User: The target is a Phage-Barnase-EndoU-ColicinE5/D-RelE like nuclease 2 domain-containing protein from Dissulfurispira thermophila, possibly just one domain of it.

Target sequence: MDKPVVFRDVINDPVVISEELFKDRSKGGFKVLKADREIYLLMLADTIKDPAEIWLTWVQGKDKVRLCKRYIAVYKDIKGKVGGYAVFDLIDDVWQGTTAFKPANMKYLDSMREGTLLYVRK

Starting minibinder, 88 residues: MSKYDKFLQKIQKGGFGSFANASDKELDKIFKEFGIPKKDSKLFKKLIKAMKKNPDIKSPEIRSLVRELMKRGYVFFIFILYLLLFFN

Co-folded model of the target and the binder:
């Protein structure tokens, strides 16, 4: 299935979700096909569906500055806290999903909490 | 193409898109339009039923079904299915 899907987030913004979220930018990709990855697939979908926070920030690209929406959620696993993280870039006036993953540590999420806070779960 | 677009619009507007409320017949139509074989459609229907009964994504039943469907290559479709489900 290669057709993008439009989803309306908790603040009623339309965002586009496609297989771009799963693409490997380096060598590993999402690694969601390993035996212990099924819960992370649903967790990342849940991060977009029911985020704890949404942040809006400017990111310097190669040739221009672009807007990014960062969706952050925190979950409890047997081993402690696990983060969910998803990014949508504003491309041609459309929020395009470009990355989603489980951060290696919670400190990564702290550094991503920058710019304007658009939403926080009550 | 256009049938695909119409279908996604229905999902988004809560017609077919409310998989939680879809009948078996409606689900079969959806899976057929996505080109999903009946054997795989059976697993997807079990997954939807399990989520309706207990929407805990840590559930062993849900995890087992998701793992099997991921092995069959349905990573993106599972992702979209979860996003479009809603629970009362």
């Amino acid at each position: 299935m290669d057709k993008p899907v439009v989803f309306r987030d908790v603040i009623n913004d339309p965002v586009v979700i496609s297989e771009e979220l799963f693409k490997d930018r380096s060598k590993g990709g999402f690694k969601v096909l390993k035996a212990d990855r099924e819960i992370y697939l649903l967790m990342l979908a849940d991060t977009i569906k029911d985020p704890a926070e949404i942040w809006l920030t400017w990111v310097q690209g190669k040739d221009k500055v672009r807007l990014c929406k960062r969706y952050i959620a925190v979950y409890k696993d047997i081993k402690g806290k696990v983060g969910g993280y998803a990014v949508f870039d504003l491309i041609d006036d459309v929020w395009q999903g470009t990355t989603a993953f489980k951060p290696a540590n919670m400190k990564y999420l702290d550094s991503m909490r920058e710019g304007t806070l658009l939403y926080v779960r009550k | 193409m256009s049938k695909y677009d119409k279908f996604l619009q229905k999902i988004q507007k809560g017609g077919f898109g409310s998989f939680a409320n879809a009948s078996d017949k409606e689900l079969d139509k959806i899976f057929k339009e996505f080109g999903i074989p009946k054997k795989d459609s059976k697993l997807f229907k079990k997954l939807i039923k399990a989520m309706k009964k207990n929407p805990d994504i840590k559930s062993p039943e849900i995890r087992s079904l998701v793992r099997e469907l991921m092995k069959r290559g349905y990573v993106f479709f599972i992702f979209i299915l979860y996003l479009l489900l809603f629970f009362n």

How does it sit?

Reply: All structures and outcomes here are unverified predictions from a model. The binder's fifth helix lays V75, F76, I78, F79, I80 and L83 on a largely hydrophobic target surface including I17, F22, L41 and A45, while its Y82 hydrogen-bonds to target D46. In the fourth helix, R63 and R67 form salt bridges with target E38. The first helix rests against target K3 and V5.

User: Each trial alters the running best, and only improvements are carried forward. Tighter or looser binding after Y4R/Q12Y/M70R/F76L?

Reply: Looser, by prediction. Y12 gains a hydrogen bond to target R8, but R4 brings positive charge near target K3, and R70 loses methionine's packing on target V32 and R37. L76 keeps the same partners. Repulsion and lost packing may both contribute.

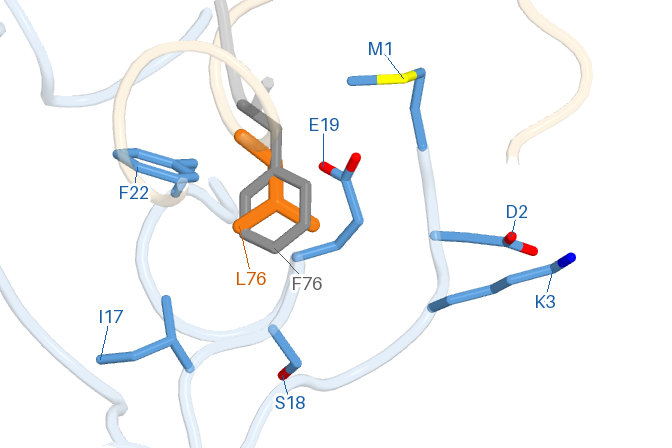
F76L beside target I17, S18, E19 and F22, with the old side chain gray, the new one orange and target residues blue. Only one of the repeated predictions is pictured each time, with dashes for its possible hydrogen bonds; a bond that most other predictions lack is treated as absent in the text.

User: Does the L8V/Q12K/I57P/F76L variant retain less affinity than the running best?

Reply: Yes, it is predicted to retain less. V8 no longer reaches target K3, L76 loses target I17, and Y82 lets go of target D46. P57 still meets target L42, and K12 makes little contact. No single substitution can be blamed.

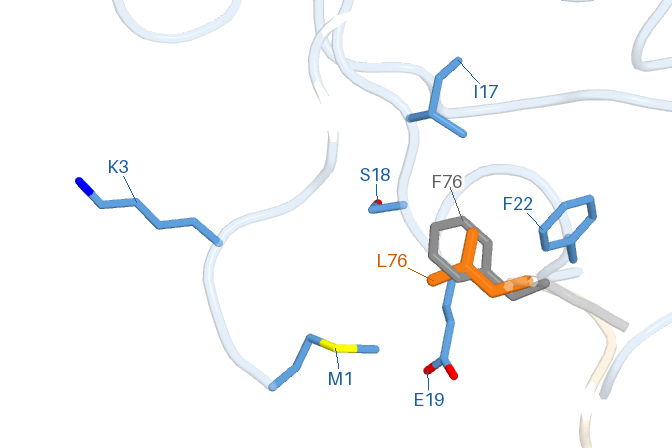
F76L near target I17, S18, E19 and F22.

User: How would you characterise the impact of I78M/Y82M on the bound state?

Reply: The modelled bound state is destabilised. M78 still touches target L41. M82 keeps target L42 but loses A45, D46 and the backbone hydrogen bond to K49. Methionine lacks tyrosine's ring and hydroxyl, though either substitution could be costly.

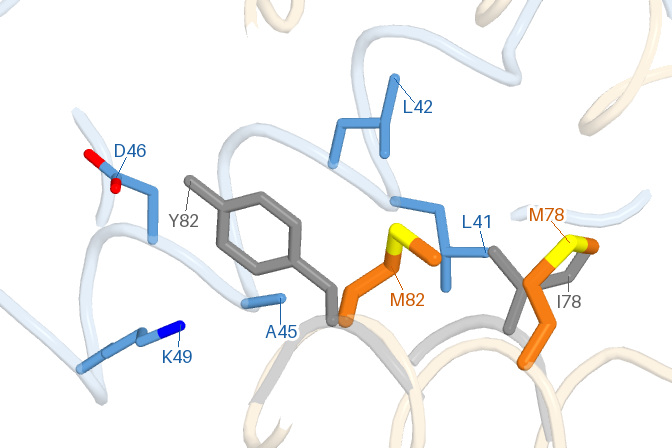
I78M/Y82M with target L41, L42, A45, D46 and K49.

User: Does F79M compromise binding relative to the running best?

Reply: Yes, the prediction is that it does. Methionine keeps target I17, F22 and A45 but gives up L21, L41, L44 and I48. The flexible chain probably fits this hydrophobic pocket less well than the ring.

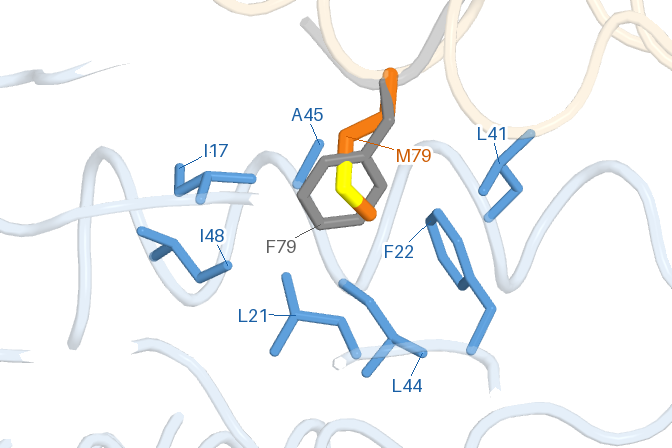
F79M among target I17, L21, F22, L41, L44, A45 and I48.

User: State how D5E/V75F/I78V/F79Y alters the interaction.

Reply: The computed interaction is diminished. F75 spreads onto target E19, F30 and L33, E5 settles against target K3, and V78 retains target L41. Y79 hydrogen-bonds to the target's L44 backbone but loses L21 and I48. A hydroxyl may suit this greasy pocket poorly, though that is not isolated.

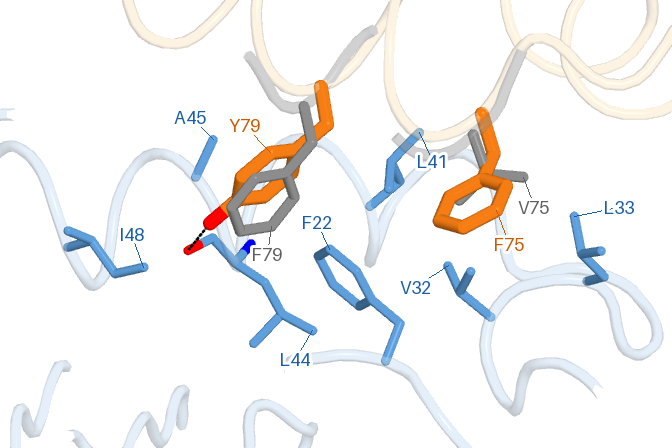
V75F/F79Y near target F22, V32, L33, L41 and L44.

User: Tighter or looser binding after I78M alone?

Reply: Looser, the model suggests. Both side chains rest on target L41, so the contacts don't explain it. This substitution could account for some of the I78M/Y82M loss.

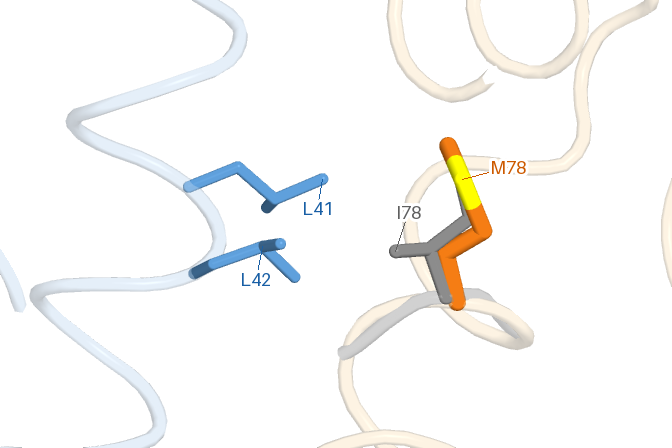
I78M beside target L41 and L42.

User: Does the L84E variant retain less affinity?

Reply: Yes, less is expected. Leucine only grazes target F7, and glutamate grazes F7 and V5. Placing a charge beside these nonpolar residues, with no partner, probably costs hydration.

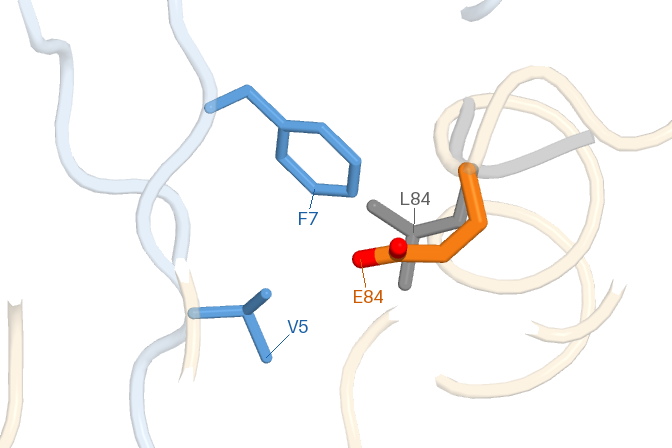
L84E beside target V5 and F7.

User: What does I57Y/R67Y/F79W/L85Y do to the bound state?

Reply: It is predicted to be greatly destabilised, and no reliable placement emerges to show new contacts. Tyrosine cannot replace R67's salt bridge with target E38, and tryptophan may overfill the pocket at binder position 79. Both explanations are conjecture.

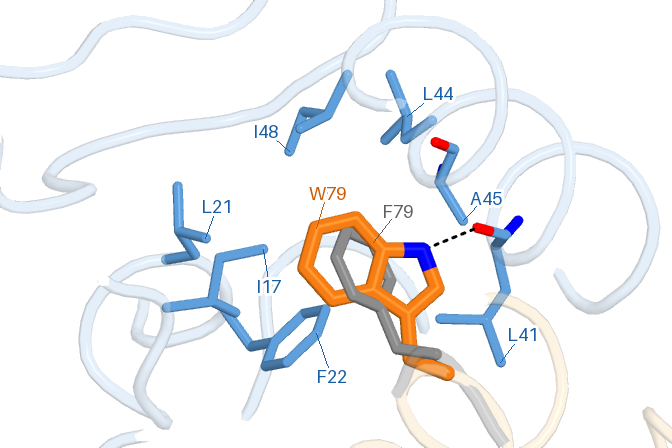
F79W with target I17, F22, L41, A45 and I48.

User: Does R63N/V66W compromise binding?

Reply: Yes, severely in the prediction, and again the binder's position is uncertain. Asparagine removes a charge paired with target E38, while tryptophan may be too large where valine meets target E38 and L42.

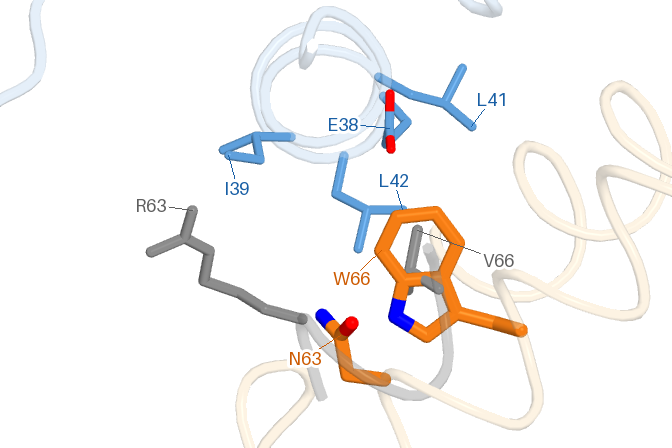
R63N/V66W near target E38, I39, L41 and L42.

User: State how M1S/F86D alters the interaction.

Reply: The predicted interaction is enhanced, making this the running best. Neither new residue holds a steady contact, and F86 only brushed target K49. Elsewhere, I57 gains target M43 and V75 loses target F22. Replacing peripheral hydrophobic residues with polar ones may help, but the contacts give no clear reason.

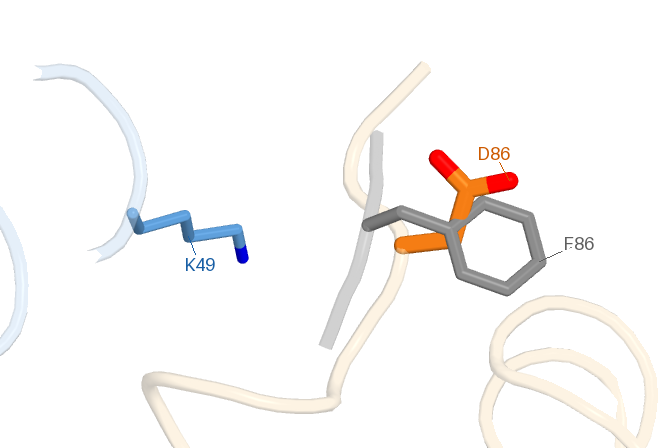
F86D with target K49.

User: Tighter or looser binding after F76Y/F87W?

Reply: Neither, really, as modelled, so the running best stays. Y76 adds packing on target D2 and K3 and hydrogen bonds to the target backbone at K3 and I17. W87 has less contact with target K49 than phenylalanine did. The effects may cancel, or both may be small.

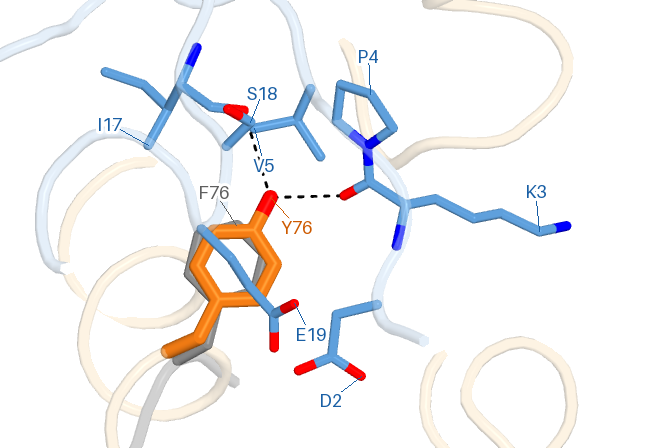
F76Y near target D2, K3, I17, S18 and E19.

User: Does the L84F variant retain less affinity?

Reply: No, it is predicted to hold more, and L84F is carried forward. In the running best, leucine lies against target V5, whereas phenylalanine covers both V5 and F7. A broad nonpolar ring seems to suit the spot where glutamate fared badly. The gain comes despite Y82 losing its hydrogen bond to target D46.

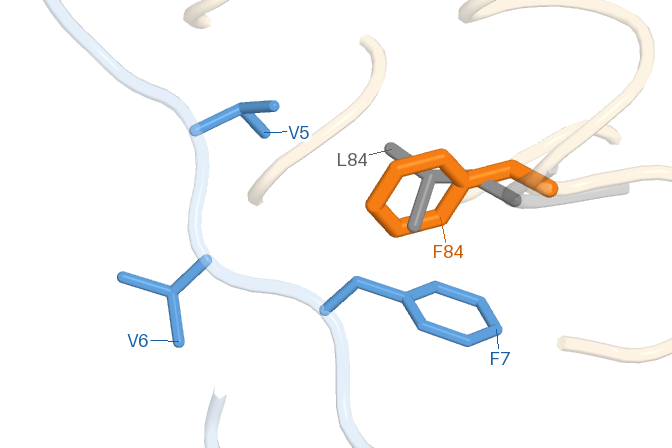
L84F beside target V5, V6 and F7.

User: How would you characterise the bound state after K3R/F79M/L83R/L85F?

Reply: Strongly destabilised in the model, with the binder shifted. L83 nestled among target F7, I17, A45, I48 and K49, but arginine only skims F7, R8 and K49. M79 loses target L21, F22 and L44, and the backbone hydrogen bond from position 85 to target K49 disappears. Binder R3 makes no lasting contact. Charge at position 83 is a plausible cause, although F79M was already unfavourable alone.

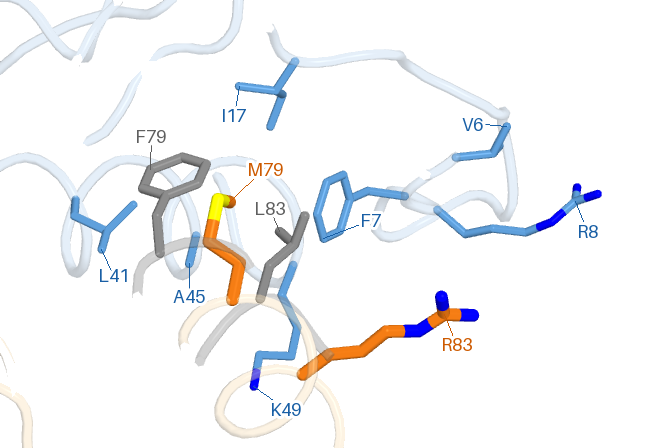
F79M/L83R near target F7, R8, I17, L41, A45 and K49.

User: Does Y4F/L8D/K71V/L83G compromise binding?

Reply: Yes, the predicted loss is large. Glycine gives up leucine's packing on target F7, I17 and I48, and may loosen the helix. F4 meets target K3 instead of E19, D8 only grazes the target, and position 71 stays clear. Position 83 is again suspect, without being isolated.

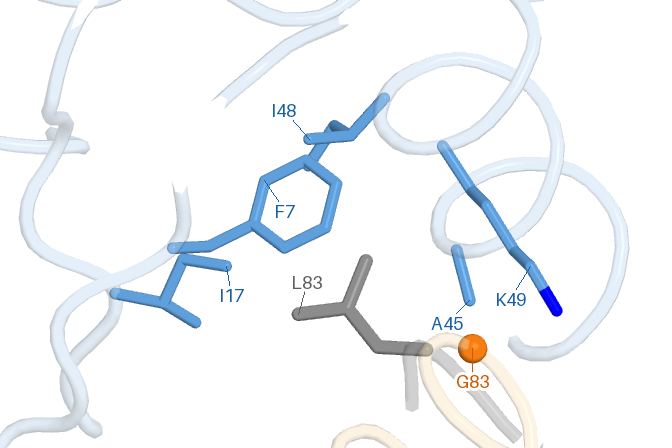
L83G with target F7, I17, A45, I48 and K49.

User: State how K58F alters the interaction.

Reply: It leaves the computed interaction about the same and is not kept. Lysine's hydrogen bond to the target's K76 backbone gives way to ring packing on target I39 and Y75, apparently an even trade.

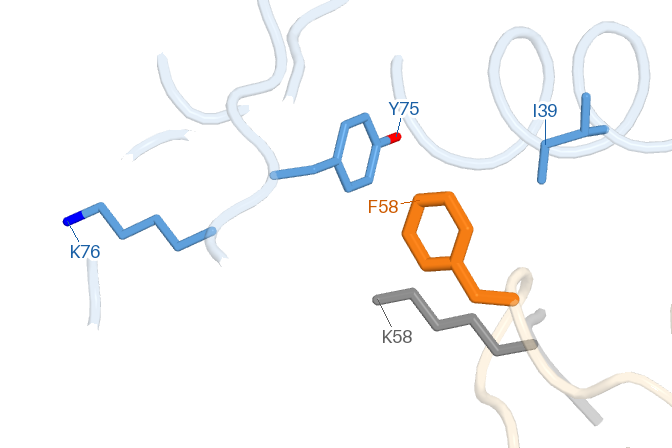
K58F beside target I39, Y75 and K76.

User: Tighter or looser binding after F79N/N88D?

Reply: Much looser, by prediction. N79 keeps target F22, L41 and A45 but loses I17, L21 and L44, while position 88 has no stable contact either way. A polar amide in the hydrophobic pocket is the likelier cause.

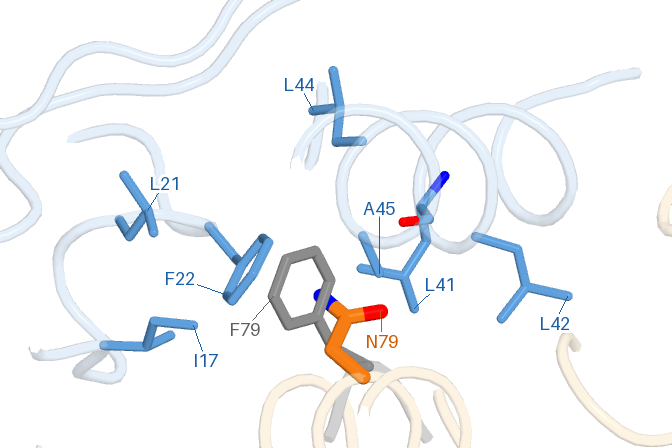
F79N among target I17, L21, F22, L41, L44 and A45.

User: Does the F7I/K58F/F76L/F79L variant retain less affinity?

Reply: No, it is expected to hold more and becomes the running best. F58 rests on target I39 and Y75, and L76 adds target D2. L79 keeps only target I17, F22 and A45, so a ring is not essential there. Binder I7 stays off the target, but D5 and Q12 in the same helix gain hydrogen bonds to the target backbone at V6 and R8. That helix may be better seated. K58F was neutral alone and F76L appeared in two losses, so credit belongs to the combination.

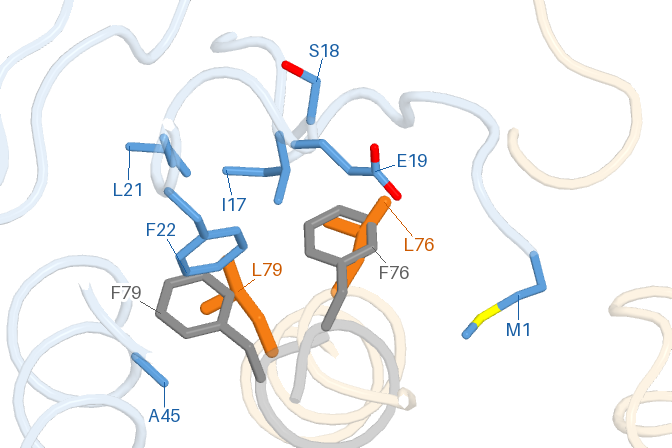
F76L/F79L near target I17, S18, E19, F22 and A45.

User: Which design is best overall?

Reply: This last one, carrying M1S/F7I/K58F/F76L/F79L/L84F/F86D. It is predicted to bind far better than the start, with a confidently modelled interface.

Final sequence: SSKYDKILQKIQKGGFGSFANASDKELDKIFKEFGIPKKDSKLFKKLIKAMKKNPDIFSPEIRSLVRELMKRGYVLFILILYLFLDFN

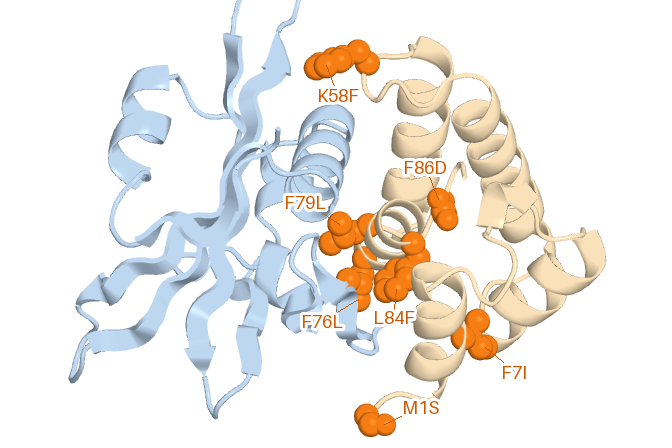
The final complex, with the target pale blue, the binder pale orange and side chains that differ from the start as orange spheres.

User: What does this target want from a binder?

Reply: The predictions favor a hydrophobic helix face across target I17, F22, L41 and A45. Binder position 79 suits phenylalanine, or leucine in the final combination, while variants with methionine, tyrosine, tryptophan or asparagine all fare worse. They favor leucine at 83, isoleucine over methionine at 78, and phenylalanine at 84 against target F7. Positions 58 and 76 accept more variety.

The best design also retains Y82 by target D46, arginines at 63 and 67 facing target E38, and a compact V66, although these are only ever changed alongside other positions. Its first helix hydrogen-bonds to the target backbone at V6 and R8, and positions 1 and 86 can be polar. The predictions suggest avoiding charge or lost hydrophobic bulk at 83 and 84, polar groups at 79, and added bulk that comes with the loss of a salt bridge to target E38.